The starting design was an antibody Fv directed at a DUF503 domain-containing protein from Myxococcota.

Target: MIQRFCFVKLRDDEVATRGELAELLHAQLTSAGADAVIGLPADDSAARWDLSIVITAASLEAWNALAMLPAMTGVFDELAARSEVVKAWTFDAIR

Starting design: VH: QVQLQQSGAELVKPGASVKLSCKASGYTSPNQYIYWVKQRPGQGLEWIGEIKMSKGTTNFNEKFKSKATLTVDKSSSTAYMQLSSLTSEDSAVYYCTRFGSRAYWGQGTLVTVSA VL: DIQMTQSPASLSVSVGETVTITCRASENVDEYLAWYQQKQGKSPQLLVYAADQLGDGVPSRFSGSGSGTQYSLKINSLQSEDFGSYYCQHYYGKTLTFGGGTKLEIK

Structure prediction before any mutation:
Amino acid sequence: MIQRFCFVKLRDDEVATRGELAELLHAQLTSAGADAVIGLPADDSAARWDLSIVITAASLEAWNALAMLPAMTGVFDELAARSEVVKAWTFDAIR
Amino acid sequence: QVQLQQSGAELVKPGASVKLSCKASGYTSPNQYIYWVKQRPGQGLEWIGEIKMSKGTTNFNEKFKSKATLTVDKSSSTAYMQLSSLTSEDSAVYYCTRFGSRAYWGQGTLVTVSA
Amino acid sequence: DIQMTQSPASLSVSVGETVTITCRASENVDEYLAWYQQKQGKSPQLLVYAADQLGDGVPSRFSGSGSGTQYSLKINSLQSEDFGSYYCQHYYGKTLTFGGGTKLEIK
Repeated sequence: MIQRFCFVKLRDDEVATRGELAELLHAQLTSAGADAVIGLPADDSAARWDLSIVITAASLEAWNALAMLPAMTGVFDELAARSEVVKAWTFDAIR
Repeated sequence: QVQLQQSGAELVKPGASVKLSCKASGYTSPNQYIYWVKQRPGQGLEWIGEIKMSKGTTNFNEKFKSKATLTVDKSSSTAYMQLSSLTSEDSAVYYCTRFGSRAYWGQGTLVTVSA
Repeated sequence: DIQMTQSPASLSVSVGETVTITCRASENVDEYLAWYQQKQGKSPQLLVYAADQLGDGVPSRFSGSGSGTQYSLKINSLQSEDFGSYYCQHYYGKTLTFGGGTKLEIK
């Protein structure tokens, strides 16, 4: 089981509408076939970030194939356009 | 899939102005910023300024604030940079680009200022 | 403006070697730092974003690291297509500054 963690710092002029962006990202990722969870900062420990995204895939190969889909690249192109930083890491979940 | 197509080379006289274009195609976001970068022959890269495609809001490197004017045409997804009062110091390749995790660079426009 | 000091300015190496290029910022840039490759006569291309995030399609032999004022680009097992110029760039705050560049030449 693969988990892809993304953490996003939006450009200053995109922060006020981050709730709308979160809903858009969830809809687009779901439509592309991704199993995704979107988060907003819950307390000061997350205050550096505006959004979190966790995508689950069955394997690294499944994640790589999903990430290359035009729908997925379109979602991340839009995210990049609104962001100062997107940091992401891929983990193999131990269960 | 995103492409930035820039206008062709310019040969101009000192004191003139030129207007360079940068057309975005593919999956283009109206929320994206287009950045302009100068590179003199054999030298490094220098940021000129940026413009938001949807709103036309700009931010400049102070060095270029009186040299460059940035505009957009939203209907054609095209950003423009006008360089005024040209001197030999303005002879360079000018790039448009989108920075970030999905950065794309235009092919560059050569501007040659020759008396 | 935050000044970016890049070193070395040039480097002559052989295919298969490991290369490290460094970039020092005059102030903290908080990992808002990118690395670009530029081959002669071509546009720059993104290698690394946000100090340590590899750009799409960039080979895994490239890696970025660092924090605060000190950053590095590492190229493991250099390939013939890796020769060219390399630039760091901060985008912290409302300004952007490029490093002076590193020319990577075949030995």

All structures and binding changes were computed predictions, with nothing measured at the bench. Numbering runs sequentially along each chain, and binder residues are marked heavy or light.

The heavy chain lay across a largely acidic, helical surface. Heavy Ser29 and Asn31 hydrogen-bonded to target Glu78, heavy Arg98 and Arg102 met target Asp77, and heavy Lys52 paired with target Asp13 and Glu14. Heavy Tyr33, Tyr35 and Glu50 surrounded target Arg11. The light chain followed the target strand from Glu84 to Ala88, with light Glu31 and Asp52 pairing with target Lys87. This design was the first reference.

## Variant 1: three loops

Taken together, heavy Y27W, heavy S101A and light A50T appeared to disfavor predicted binding strongly. Light Ala50 had rested against target Lys87, while heavy Tyr27 and Ser101 only grazed the target. No reliable pose emerged, and no single swap could be blamed.

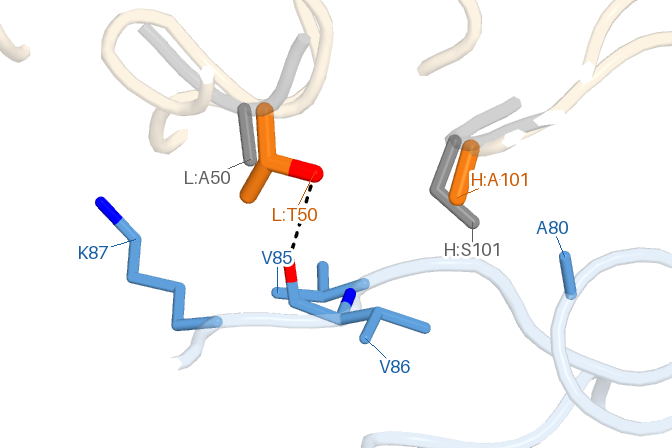
Light A50T and heavy S101A, with old side chains gray, new ones orange, and target Ala80, Val85, Val86 and Lys87 blue. Dashes in these pictures mark polar contacts in a single prediction; the description keeps to bonds found in a majority of the models.

## Variant 2: light 95

After light T95P, the binder was predicted to bind tighter. Neither side chain made steady target contact, but heavy Tyr27 gained packing and a hydrogen bond with target Glu78, and light Tyr32 settled against target Glu84. Proline restricts the backbone, so it may have helped indirectly by shaping CDR-L3. This variant became the reference.

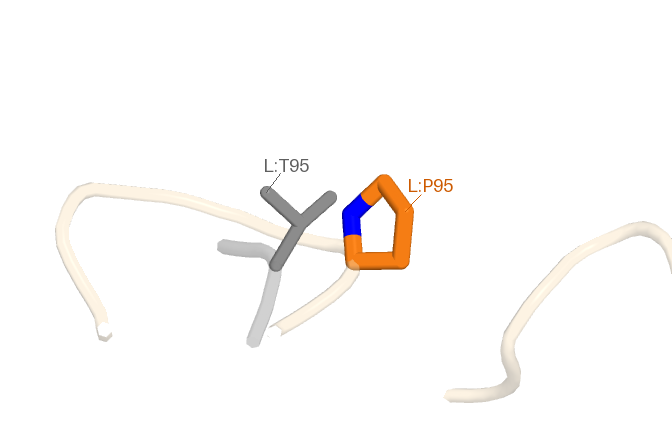
Light T95P, with no target residue near enough to draw.

## Variant 3: heavy 32

When heavy Q32F was modeled, the complex was greatly destabilized. Glutamine had only brushed target Ala81, whereas phenylalanine packed against it. Hydrogen bonds appeared elsewhere, but heavy Tyr27 lost its contacts with target Asp77 and Glu78, suggesting that the bulky ring disturbed CDR-H1.

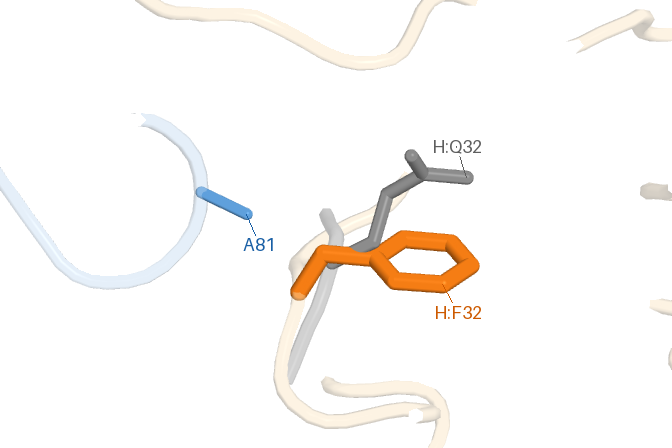
Heavy Q32F beside target Ala81.

## Variant 4: heavy 32 and light 92

Heavy Q32F with light Y92R produced much looser predicted binding than the reference. Light position 92 made no steady contact either way. The phenylalanine now only grazed target Ala81, yet heavy Tyr27 lost the same contacts, again implicating the ring.

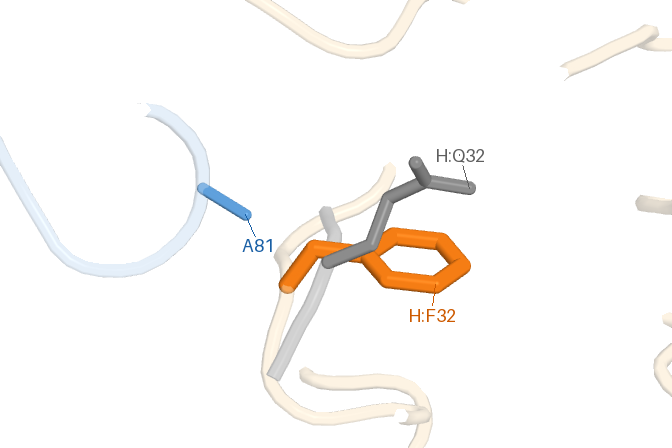
Heavy Q32F near target Ala81.

## Variant 5: two tyrosines

As a result of heavy Y33Q and light Y49H, predicted affinity was gained. At heavy position 33, glutamine kept the packing on target Arg11 and hydrogen-bonded to it instead of target Asp13. Light His49, like the reference's tyrosine, only skimmed target Val86. Heavy Asn31 gained a backbone hydrogen bond with target Arg11 and heavy Ser101 packed against target Val86, although heavy Lys52 neared the like-charged target Arg11. Neither swap was isolated, and both were carried forward.

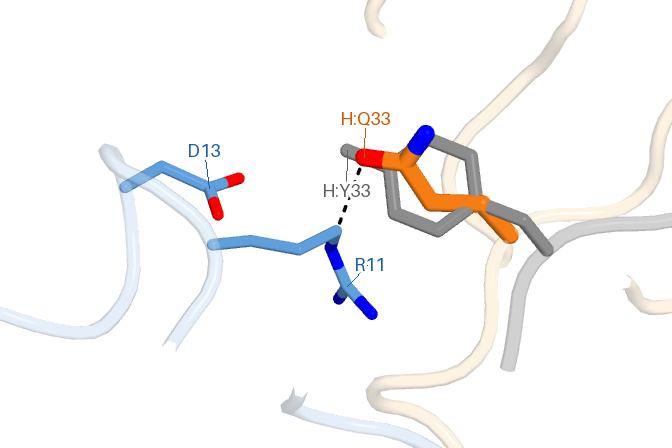
Heavy Y33Q with target Arg11 and Asp13.

## Variant 6: two glutamines and an arginine

Taken as a set, heavy Q32E, heavy R102I and light Q53N appeared highly unfavorable for modeled binding. Heavy Arg102 had lain against target Phe76, Asp77 and Ala80, forming a salt bridge to the aspartate that isoleucine cannot make. Light Gln53 had hydrogen-bonded to the backbone of target Ala88. The variant could not be placed confidently, leaving the cause open.

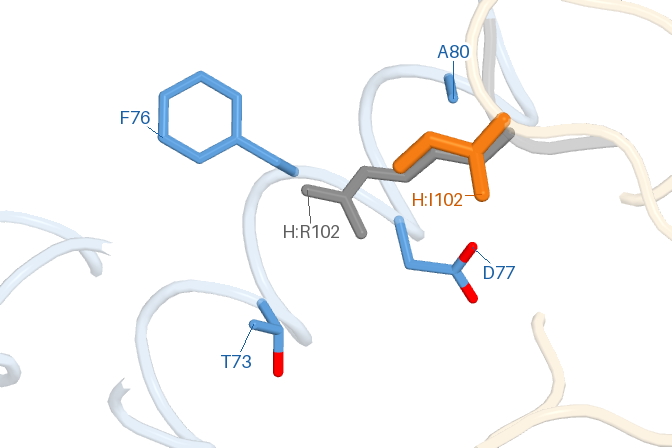
Heavy R102I with target Thr73, Phe76, Asp77 and Ala80.

## Variant 7: three charged residues

After heavy R102K, light E31S and light D52E, the binder was expected to bind far more loosely. All three original residues had formed salt bridges, the heavy one to target Asp77 and the light pair to target Lys87. Serine removed a charge and the other swaps reshaped charged side chains, but no dependable pose showed which mattered.

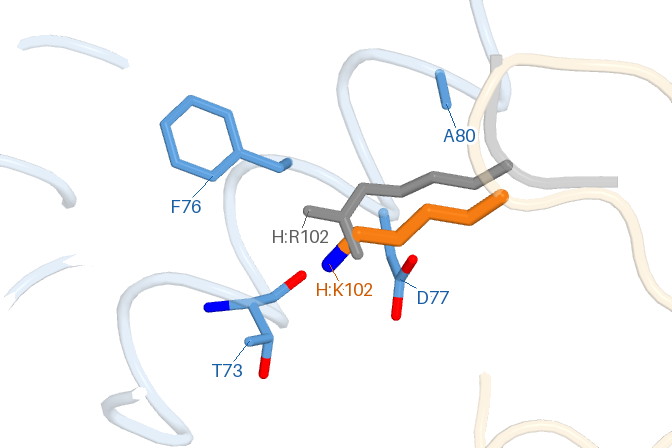
Heavy R102K laid onto the earlier pose, with target Thr73, Phe76, Asp77 and Ala80.

## Variant 8: CDR-H1 and light 50

When heavy Y27T, heavy N31E and light A50L were modeled, the complex was severely destabilized and its pose uncertain. Heavy Tyr27 had rested on target Gly74 and Asp77. Heavy Asn31 had hydrogen-bonded to target Glu78, which a glutamate might repel, and leucine may have crowded the place where light Ala50 met target Lys87.

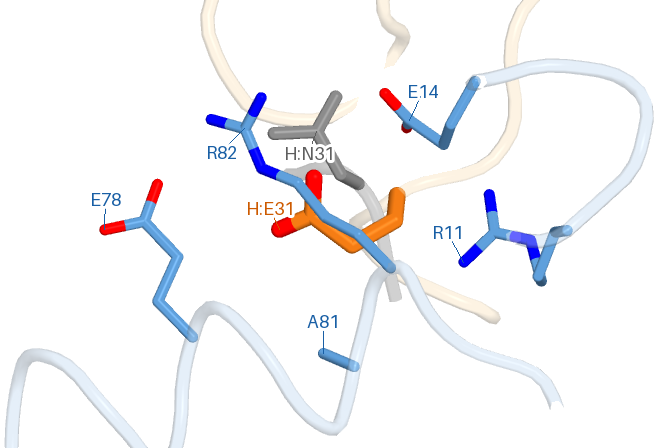
Heavy N31E among target Arg11, Glu14, Glu78, Ala81 and Arg82.

## Variant 9: amides to aromatics

Compared with the reference, heavy N31W and light Q53F gave much looser computed binding. Heavy Asn31 had hydrogen-bonded to target Glu78, and light Gln53 to the backbone of target Ala88. Large rings plausibly suited these polar sites poorly, though the new contacts could not be established.

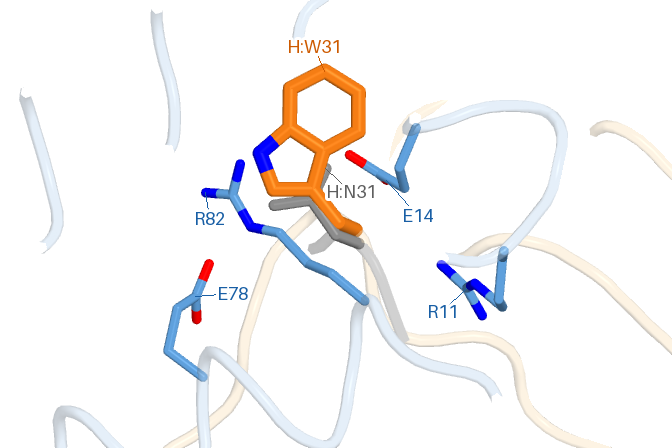
Heavy N31W with target Arg11, Glu14, Glu78 and Arg82.

## Variant 10: heavy 104 and CDR-L1

As a result of heavy Y104D, light E31H and light Y32N, much predicted affinity was lost. Heavy Tyr104 had hydrogen-bonded to target Asp77, light Glu31 had paired with target Lys87, and light Tyr32 had covered target Glu84 and Val85. Without a trustworthy pose, repulsion between acids, a broken salt bridge and reduced packing all remained possible causes.

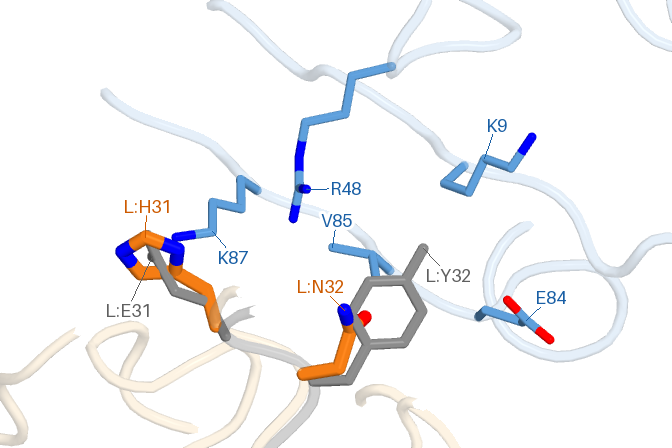
Light Y32N and E31H laid onto the earlier pose, with target Lys9, Arg48, Glu84, Val85 and Lys87.

## Variant 11: heavy 32 and 102

Taken together, heavy Q32M and R102L appeared to disfavor predicted binding strongly. Methionine, like glutamine, scarcely reached target Ala81. Leucine still packed on target Asp77 and Ala80 but lacked arginine's salt bridge and its contact with target Phe76, and heavy Tyr104 lost its hydrogen bond. Either swap could have been responsible.

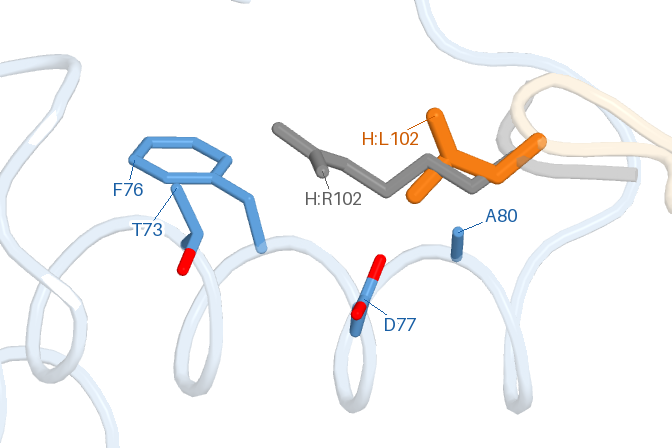
Heavy R102L with target Thr73, Phe76, Asp77 and Ala80.

## Variant 12: light 50

After light A50I, the binder was predicted to bind far more loosely. Alanine had both packed against target Lys87 and made a backbone hydrogen bond with it. Isoleucine extended the packing to target Val85 but lost that bond. Threonine and leucine here had also accompanied large losses, suggesting that a small residue let the backbone approach the strand.

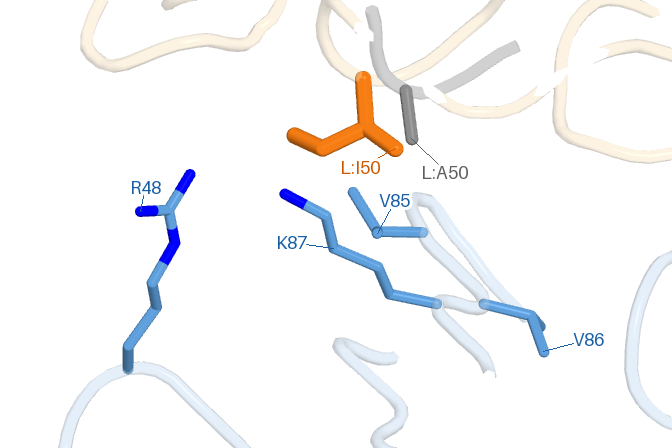
Light A50I with target Arg48, Val85, Val86 and Lys87.

## Variant 13: heavy 27

When heavy Y27T was modeled, the complex's stability was essentially unaffected, and the reference stayed. Tyrosine had packed on target Gly74 and Asp77, while threonine only brushed the latter. Heavy Gln33 lost its hydrogen bond to target Arg11 and heavy Arg102 its salt bridge, so the contacts did not explain this tolerance.

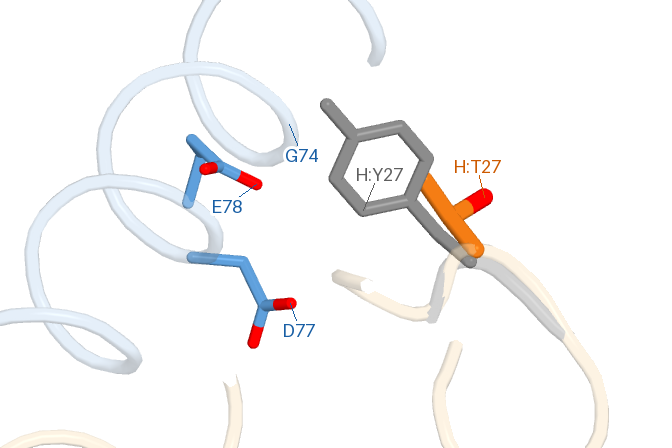
Heavy Y27T with target Gly74, Asp77 and Glu78.

## Variant 14: heavy 33 and 104, light 52

Heavy Q33Y, heavy Y104R and light D52E produced tighter predicted binding than the reference. The restored heavy Tyr33 packed on target Arg11 and again hydrogen-bonded to target Asp13. Target Arg11 regained its salt bridge with heavy Glu50 and exchanged one like-charged neighbor, heavy Lys52, for another, light Lys94. Light Glu52 kept the bridge to target Lys87, while heavy Arg104 gave up tyrosine's bond to target Asp77 and made no steady contact. Credit could not be divided, and all three swaps entered the reference.

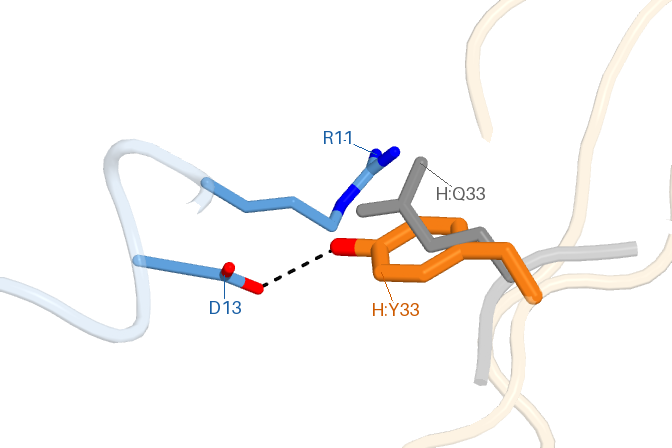
Heavy Q33Y with target Arg11 and Asp13.

## Variant 15: heavy 98 and light 91

As a result of heavy R98G and light Y91A, predicted affinity fell. Glycine removed a salt bridge to target Asp77, a plausible but unisolated cause, and alanine lost tyrosine's faint contact with target Val85. Heavy Phe99 gained packing on target Glu84, while heavy Ser101 left target Val86.

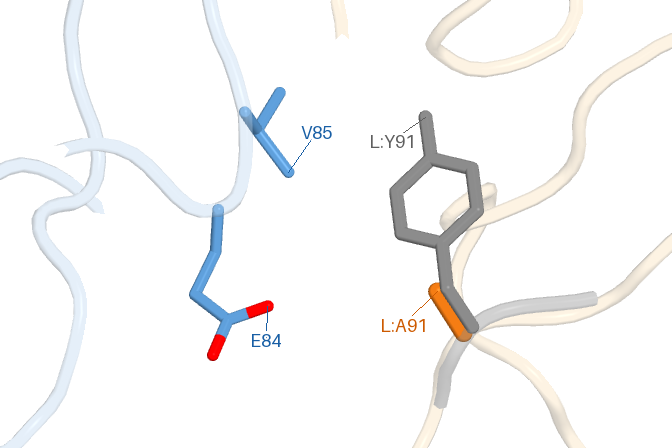
Light Y91A with target Glu84 and Val85.

## Variant 16: light 53 and 91

Taken as a pair, light Q53W and Y91F appeared highly unfavorable for modeled binding. Tryptophan added packing on target Trp89 but lost glutamine's hydrogen bond to the backbone of target Ala88. Phenylalanine pressed on target Val85, which tyrosine had only grazed. Other contacts along the strand came and went, and the added packing perhaps could not repay the lost bond.

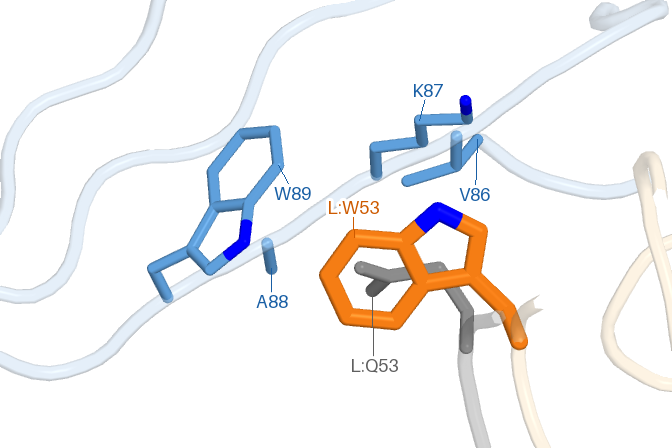
Light Q53W with target Val86, Lys87, Ala88 and Trp89.

## Variant 17: heavy 101

After heavy S101V, the binder was expected to bind about as before. Valine kept serine's packing on target Val86 and also reached target Ala80, with no evident benefit. The swap was not kept.

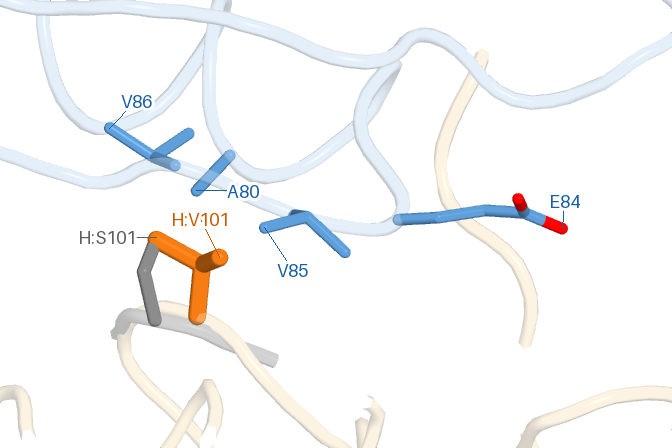
Heavy S101V with target Ala80, Glu84, Val85 and Val86.

## What the target favored

Variant 14 was the best design, with far better predicted binding than the start. It carried heavy Y104R and light Y49H, D52E and T95P.

Final design: VH: QVQLQQSGAELVKPGASVKLSCKASGYTSPNQYIYWVKQRPGQGLEWIGEIKMSKGTTNFNEKFKSKATLTVDKSSSTAYMQLSSLTSEDSAVYYCTRFGSRARWGQGTLVTVSA VL: DIQMTQSPASLSVSVGETVTITCRASENVDEYLAWYQQKQGKSPQLLVHAAEQLGDGVPSRFSGSGSGTQYSLKINSLQSEDFGSYYCQHYYGKPLTFGGGTKLEIK

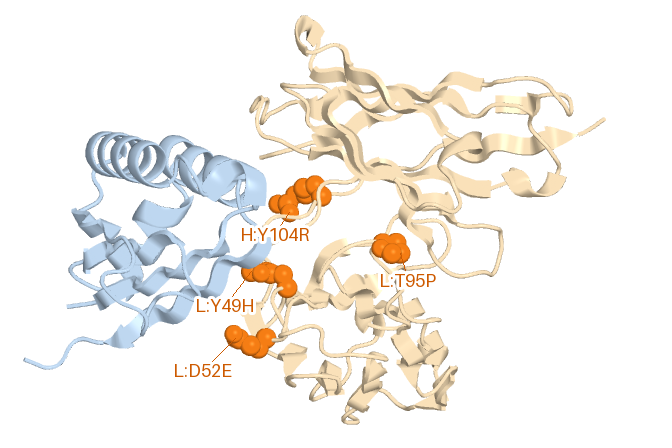
The final complex, with the target pale blue, the binder pale orange, and side chains that differ from the start as orange spheres.

The predictions favored a binder that matched the target's charges patch by patch. Basic heavy Arg98 and Arg102 faced target Asp77, and heavy Lys52 faced target Asp13 and Glu14. Acids at light positions 31 and 52 met target Lys87, light Asp30 met target Arg48, and heavy Glu50 met target Arg11. Around these, the preferred design kept small polar heavy Ser29 and Asn31 at target Glu78, aromatic heavy Tyr33 and Tyr35 at target Arg11, and light Tyr32 over target Glu84 and Val85.

Along the target strand, the predictions favored a small residue at light 50 and a hydrogen-bonding glutamine at light 53. Heavy positions 27 and 101 tolerated threonine and valine, respectively. The clearest things to avoid were bulk at light 50 and phenylalanine in place of heavy Gln32. Combined swaps also argued, less directly, against removing the arginines at target Asp77 or trading polar contacts for more hydrophobic surface.